Biochemist: The target is Stage V sporulation protein S from the Terrabacteria group: METLRVSGKSRPNAVAGAIAALIRTEGQLEVQAIGPAAVNQAVKALAIARSYLEGDHLDLTAQPAFVKLDLESEERTALKFVVLAHTPVR

The starting binder is a nanobody: EVQLVESGGGLVQPGRSLTLSCAASGFISSIDGMGWYRQAPGKQRELVAAISGDNKYYADSVKGRFTISRDNAKNSIYLQMNSLRPEDTALYYCAAITWLGGFKKYWGQGTQVTVSS

Co-folded model of the target and the binder:
Amino acid sequence: METLRVSGKSRPNAVAGAIAALIRTEGQLEVQAIGPAAVNQAVKALAIARSYLEGDHLDLTAQPAFVKLDLESEERTALKFVVLAHTPVR
Amino acid sequence: EVQLVESGGGLVQPGRSLTLSCAASGFISSIDGMGWYRQAPGKQRELVAAISGDNKYYADSVKGRFTISRDNAKNSIYLQMNSLRPEDTALYYCAAITWLGGFKKYWGQGTQVTVSS
């Protein structure tokens, strides 16, 4: 599973493009964000990616979870999003 | 139903450039995305770059050096590989992905890239 790391400086449109490409080629990815600014950019990117996929009759789901990172001198709590392709046709 | 033919591999010196091509044929109207993967000896196959519409993804190890592009009229994708390094040595595979009728990935036979002095 491919992992995209998002920062507070990430551009949501660029991240959304990568999300859409990975959903279409791999059907899944993980997005990681540390801190509120990065989480904001990640959620915006997920929302934009849905619009990129709509023209191809695809959508996505994202399951947020806490993840703890063992960083230099302190443990940090981050969010991950497990992102899966969703096909609306049964 | 989708056939893929890679070309453009070869032996090159470090720092040089190479362009890989992948032509798709068969039921190509159903292709939703395409990508380049590579497998070095004794390693797992890894995604190098993907393209779907105008959306692109690059692995961190190749960002800034490799560029994926598509020619819709020829149903082909390309991988421009600049500043090649010995660690780029691998068998490079093209894949095409379809979602109609369920997720399917079609593979080419691969083209060898060897970066050595």

Where do they meet?

Structural biologist: Mainly along the target helix that runs through Gly17 to Glu26, with nearby target residues including Glu2, Leu4, Leu58 and Ala85. The binder uses its CDR2 and CDR3 loops and framework residues Tyr37 and Leu47. Numbering is sequential along each chain and follows no antibody scheme. All structures and binding outcomes here are computed predictions rather than measurements.

Biochemist: What is the expected effect of M34N, K56H and W99E together?

Structural biologist: They are expected to diminish binding greatly. Binder Trp99 in CDR3 hydrogen-bonds to the target's Arg24 backbone and rests against its Gly27, Leu58 and Ala85, while binder Met34 and Lys56 only graze the helix. The variant has no reliable placement. Replacing a broad ring with a charge beside nonpolar residues is a plausible cause, though no swap is isolated.

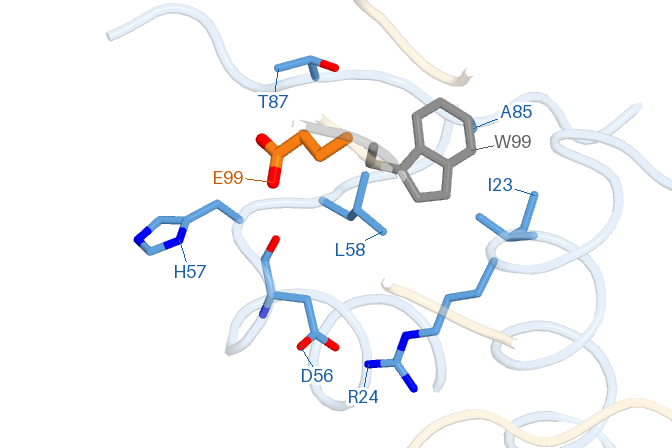
W99E is shown with the old side chain gray, the new one orange, and target residues including Arg24, Leu58 and Ala85 blue. Dashes in these pictures mark polar contacts in a single prediction; the text counts only contacts that most of the models share.

Biochemist: Does Y57G leave the target bound more firmly than the starting design does?

Structural biologist: No, far less firmly, by prediction. Binder Tyr57 in CDR2 hydrogen-bonds to target Glu2 and lies against target Leu4 and Leu22. Glycine has no side chain to cover those leucines, which may be why no convincing complex emerges.

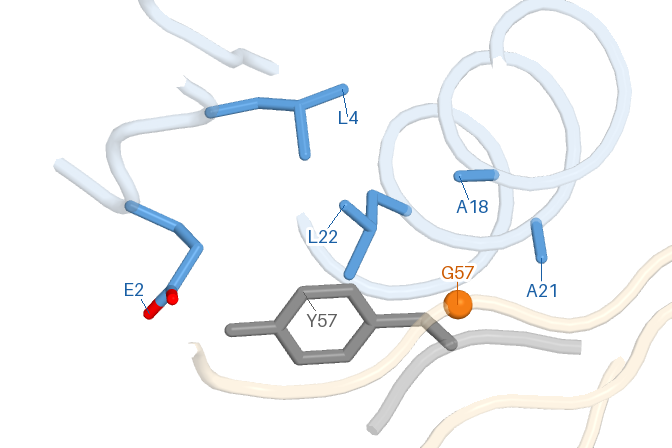
Y57G is shown near target Glu2, Leu4 and Leu22.

Biochemist: Does S52R lose affinity?

Structural biologist: Yes, the predicted loss is large. Binder Ser52 in CDR2 sits against target Arg24 and hydrogen-bonds to it. With arginine, the binding arrangement is uncertain. A long, positive side chain probably fits poorly so close to another arginine.

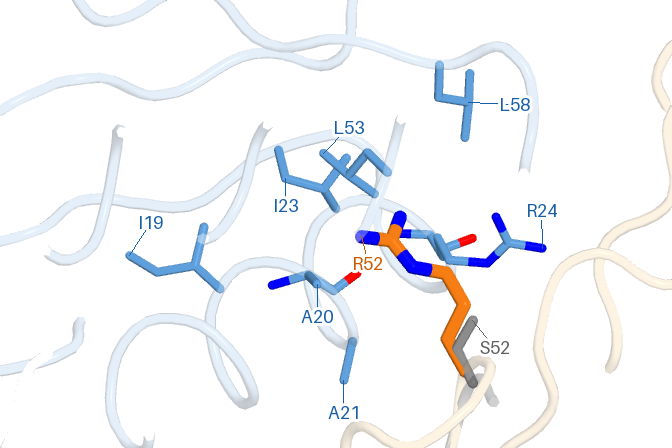
S52R is overlaid on the earlier design's pose, near target Ala20, Ala21 and Arg24.

Biochemist: Would binding be better or worse after G33Y, I97Q and F103Q?

Structural biologist: Much worse, the models suggest. In the binder's CDR3, Ile97 touches target Thr25, and Phe103 covers target Thr25 and Glu26. Binder Gly33 in CDR1 makes no lasting contact. The variant cannot be placed reliably, so I cannot separate lost packing from added bulk at position 33.

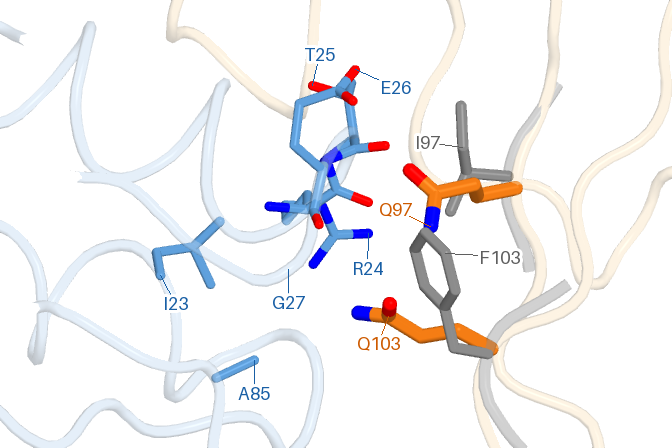
F103Q and I97Q are overlaid on the earlier design's pose, near target Thr25 and Glu26.

Biochemist: With I97T alone, should we expect an improvement?

Structural biologist: Yes, a large improvement is expected. Binder Thr97 keeps isoleucine's contact with target Thr25 and adds a hydrogen bond to that residue's backbone. Threonine is branched like isoleucine but carries a hydroxyl, which probably satisfies a polar group that isoleucine can only cover. This becomes the best design so far, and I97T carries forward.

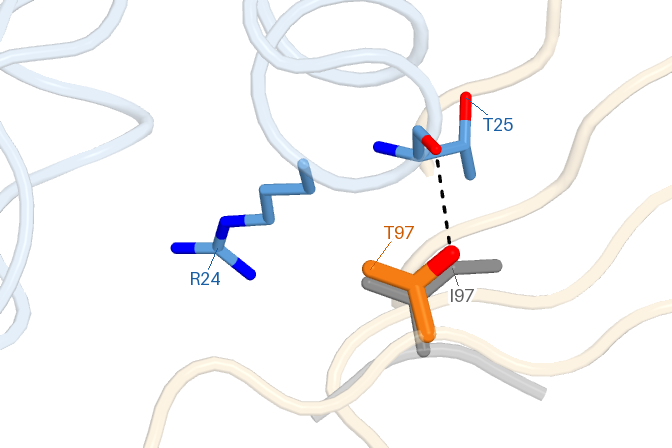
I97T is shown beside target Arg24 and Thr25.

Biochemist: On that background, is D32Q with S52Q worth synthesizing for tighter binding?

Structural biologist: No, it is predicted to bind far worse. Binder position 32 in CDR1 goes from brushing target Arg24 to hydrogen-bonding with the target's Asp56 backbone. However, binder Gln52 loses serine's hydrogen bond to Arg24, and binder Thr97 switches its backbone partner from target Thr25 to Arg24. The longer side chain at 52 may be displacing the binder.

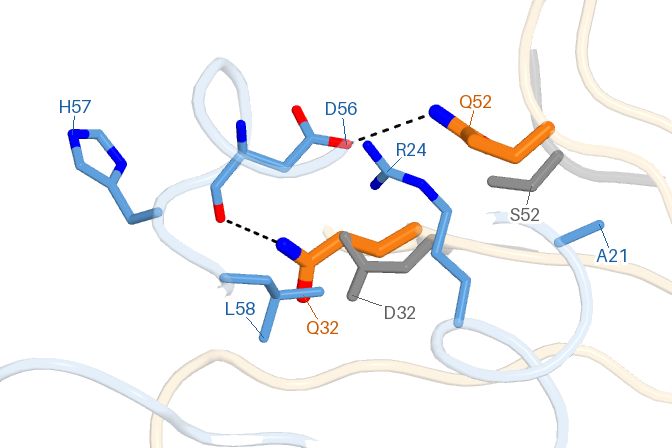
S52Q and D32Q are shown with target Ala21, Arg24 and Asp56.

Biochemist: What should Y57L do to binding?

Structural biologist: It is expected to weaken it sharply. The binder's tyrosine spans target Glu2, Leu4, Ala18 and Leu22, whereas leucine yields no dependable complex. Hydrophobicity alone seems insufficient, so the ring or its hydroxyl may matter.

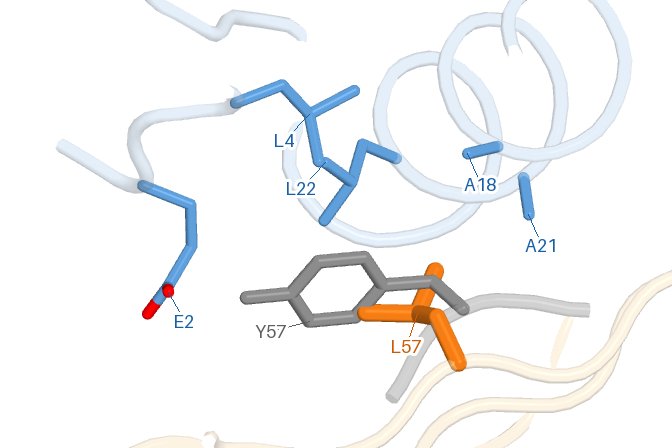
Y57L is shown among target Glu2, Leu4, Ala18 and Leu22.

Biochemist: Do N55I and K56E hold the target more firmly than the best design so far?

Structural biologist: No, much less firmly in the prediction. Binder Asn55 in CDR2 touches target Gly17, and isoleucine also reaches target Ala21. Binder Glu56 gives up lysine's faint contact with the helix. The charge reversal could be costly, but these small contact changes do not explain so large a decline.

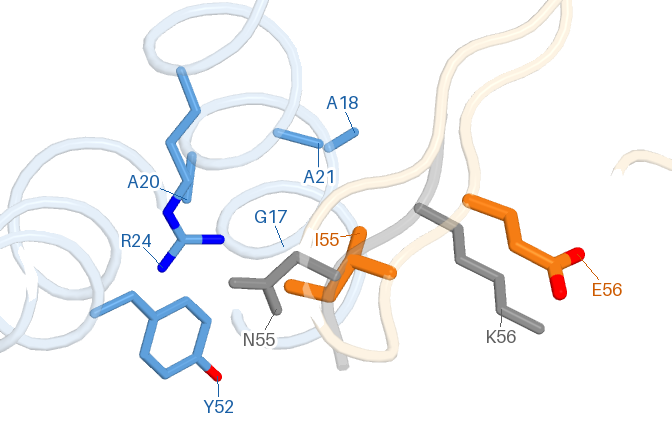
N55I and K56E are shown along target Gly17, Ala18 and Ala21.

Biochemist: Is affinity lost with D32T, M34E and S52T?

Structural biologist: Yes, predicted affinity falls steeply. Binder Thr32 now meets target Asp56, and binder Glu34 in CDR1 only skims target Thr25, as methionine does. Binder Thr52 keeps the hydrogen bond to target Arg24 and adds contact with target Ala21. Its extra methyl may crowd the helix, although this round cannot assign blame.

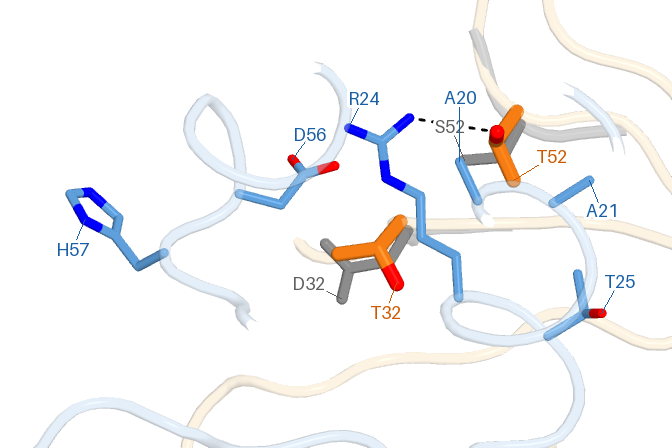
S52T and D32T are shown with target Ala21, Arg24 and Asp56.

Biochemist: Better or worse after N55V, K56F and F103N?

Structural biologist: Far worse, according to the prediction. The swaps replace binder Asn55 at target Gly17, put a bulky ring at binder position 56 beside the helix, and remove the ring covering target Thr25 and Glu26. With no trustworthy arrangement for the variant, the cause stays open.

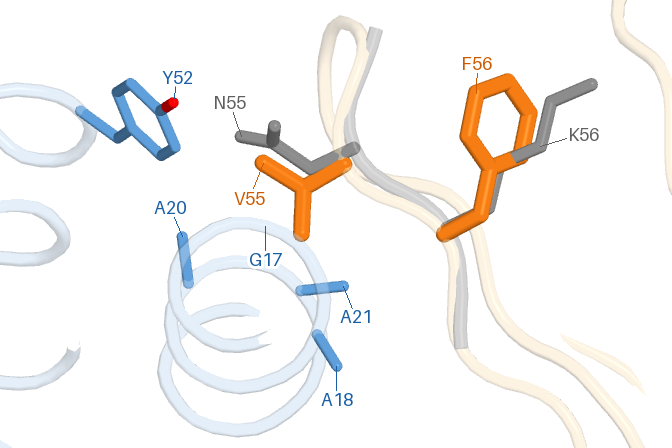
N55V and K56F are overlaid on the earlier design's pose, near target Gly17, Ala18 and Ala21.

Biochemist: Should we expect I28T with N55F to improve the binder?

Structural biologist: No, expect no meaningful change. Binder position 28 in CDR1 has no stable contact either way. Binder Phe55 keeps asparagine's contact with target Gly17 and extends to target Ala20 and Tyr52. The added contact brings no evident benefit, and neither swap is kept.

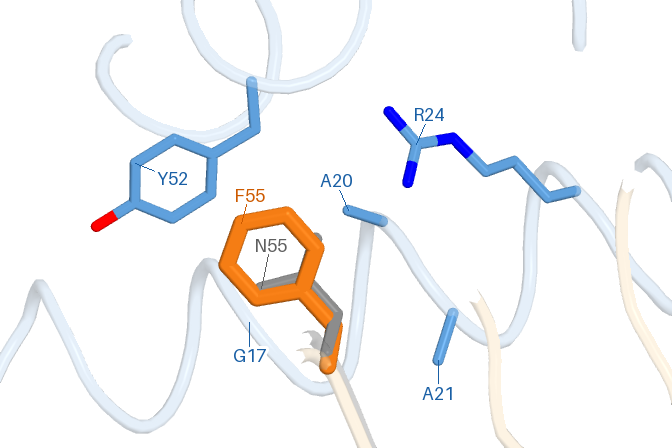
N55F is shown near target Gly17, Ala20 and Tyr52.

Biochemist: Is S52A with K56T worth making for tighter binding?

Structural biologist: Yes, likely so, as predicted binding improves. Binder Ala52 still rests on target Arg24 without serine's hydrogen bond, and binder Thr56 grazes the helix much as lysine does. Small size seems to matter more than the hydroxyl at 52, but the contacts do not reveal which swap helps. Both join I97T in the best design so far.

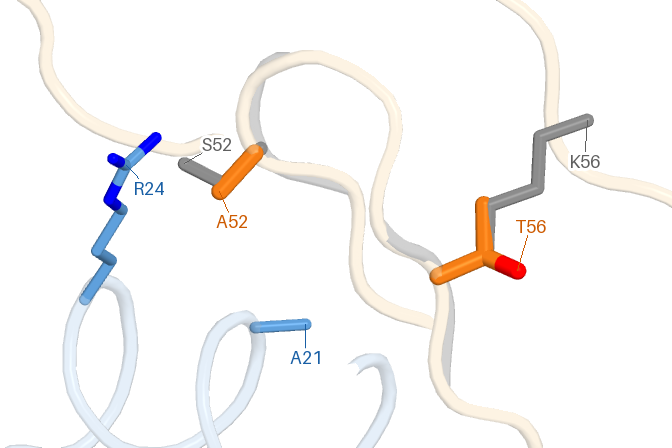
S52A and K56T are shown beside target Ala21 and Arg24.

Biochemist: What effect is expected from Y57F?

Structural biologist: Essentially none is expected. Binder Phe57 loses the hydrogen bond to target Glu2 but lies against it, and still covers target Leu4, Ala18 and Leu22. Given the glycine and leucine results, the aromatic ring appears to be the important part. Tyrosine stays.

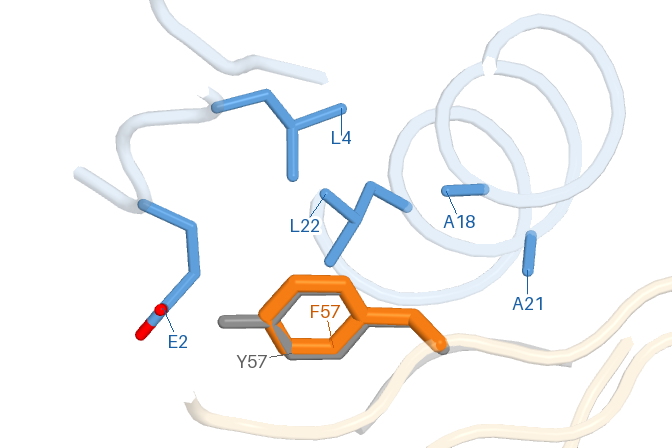
Y57F is shown among target Glu2, Leu4, Ala18 and Leu22.

Biochemist: Do D32H, N55Q and W99V give a firmer hold?

Structural biologist: No, the modelled hold is weaker. Binder His32 touches target Asp56, removing a pairing of like charges, and binder Gln55 adds a hydrogen bond to target Arg24. But binder Val99 scarcely reaches target Leu58 and loses tryptophan's other contacts, including the backbone hydrogen bond. That loss may outweigh the gains.

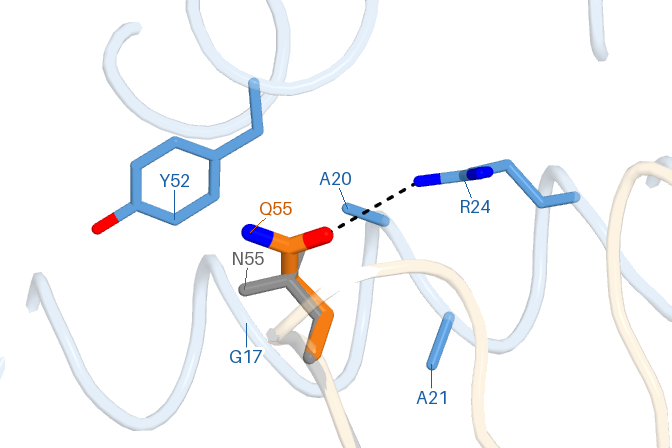
N55Q is shown near target Gly17, Arg24 and Tyr52.

Biochemist: Does D32N cost affinity?

Structural biologist: No, predicted affinity is preserved. Binder Asp32 sits near the similarly negative target Asp56, and neutral asparagine hydrogen-bonds to it instead. Binder Ala52 and Asn55 gain hydrogen bonds to target Arg24, while binder Phe103 leaves target Thr25. These changes may offset one another or simply matter little. The swap is not kept.

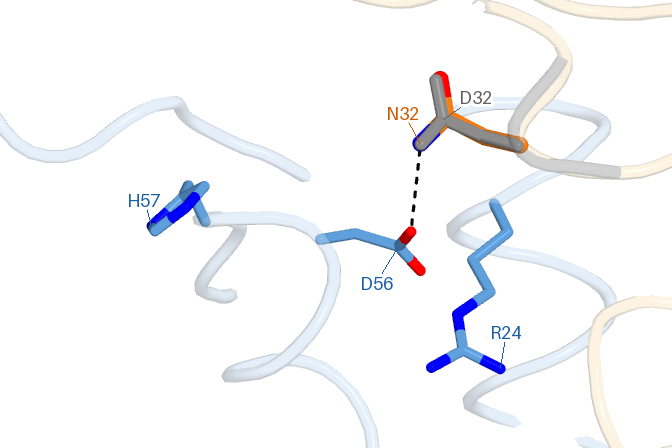
D32N is shown with target Arg24, Asp56 and His57.

Biochemist: Would N55P with Y57W bind better or worse?

Structural biologist: Much worse, as modelled. Binder Pro55 retains asparagine's contacts, but binder Trp57 loses target Leu4 and the hydrogen bond to target Glu2. Binder Leu47 also parts from Glu2, and binder Phe103 from target Thr25 and Glu26. The larger ring, or proline's constraint on the backbone, may shift the whole interface.

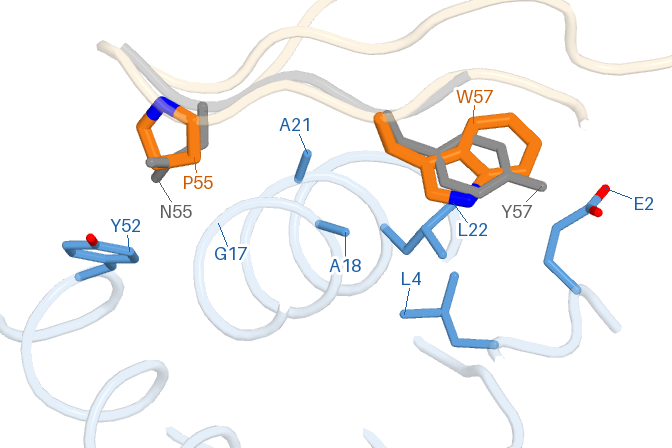
Y57W and N55P are shown with target Glu2, Leu4, Gly17 and Leu22.

Biochemist: If we introduce A52T, should the binder improve?

Structural biologist: No, expect a steep decline. Binder Thr52 keeps alanine's contact with target Arg24, adds a hydrogen bond to it and touches target Ala21. Those contacts alone do not explain the loss, but the swap is isolated, and every variant larger than serine here fares badly. I infer that there is very little room against the helix.

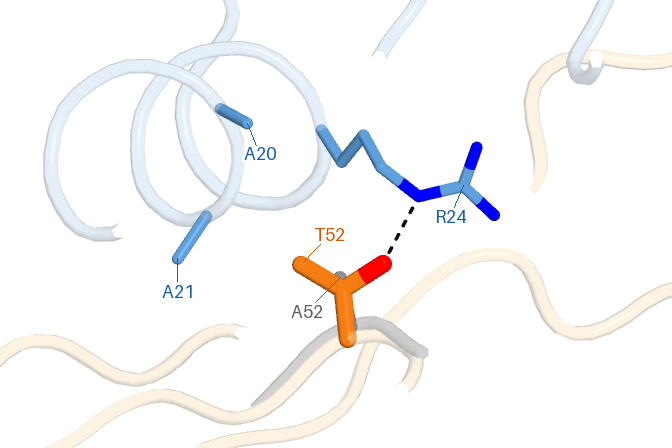
A52T is shown beside target Ala20, Ala21 and Arg24.

Biochemist: Is a variant with M34D, L100V and F103K worth synthesizing?

Structural biologist: Yes, probably, since it is predicted to bind better. In the binder's CDR3, Val100 meets target His57, where leucine has no stable contact. Binder Lys103 trades the ring's packing against target Thr25 and Glu26 for a hydrogen bond to the Glu26 backbone, and its charge may suit that acidic neighbor. Binder Asp34, like methionine, only skims Thr25, while binder Asp32 and Trp99 gain packing against target Arg24. No swap earns the credit alone, and all three are kept.

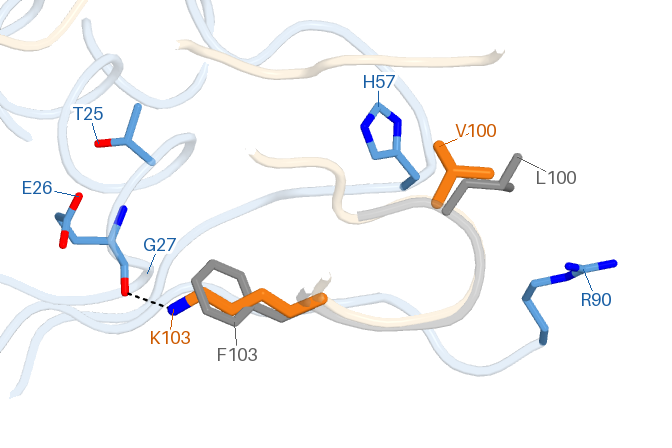
F103K and L100V are shown near target Thr25, Glu26 and His57.

Biochemist: Which design comes out best overall?

Structural biologist: The one carrying M34D, S52A, K56T, I97T, L100V and F103K: EVQLVESGGGLVQPGRSLTLSCAASGFISSIDGDGWYRQAPGKQRELVAAIAGDNTYYADSVKGRFTISRDNAKNSIYLQMNSLRPEDTALYYCAATTWVGGKKKYWGQGTQVTVSS

It is predicted to bind far better than the start, with a confidently modelled interface.

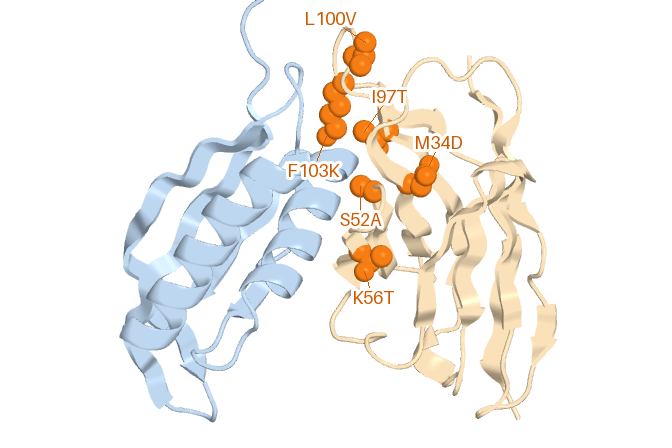
The final complex is shown with the target pale blue, the binder pale orange, and side chains that differ from the start as orange spheres.

Biochemist: So what does this target want from a binder?

Structural biologist: The predictions favor hydrogen bonds to the target backbone at Arg24, Thr25 and Glu26, supplied by binder Trp99, Thr97, Lys105 and Lys103. Threonine at 97 is the one gain traced to a single swap. Binder Tyr37 also hydrogen-bonds to target Glu26, and Lys105 forms a salt bridge with it, though neither position is varied.

They also favor a tiny side chain, alanine or serine, at binder position 52, and tyrosine or phenylalanine at 57 to cover target Leu4, Ala18 and Leu22. Binder Trp99 looks worth keeping over target Gly27, Leu58 and Ala85, although that evidence comes from combined swaps.

They argue against larger residues at binder position 52, and against glycine, leucine and possibly tryptophan at 57. Extra contacts from swaps at binder positions 32 and 55 bring no predicted gain, so a close fit along the helix appears to matter more than adding contacts.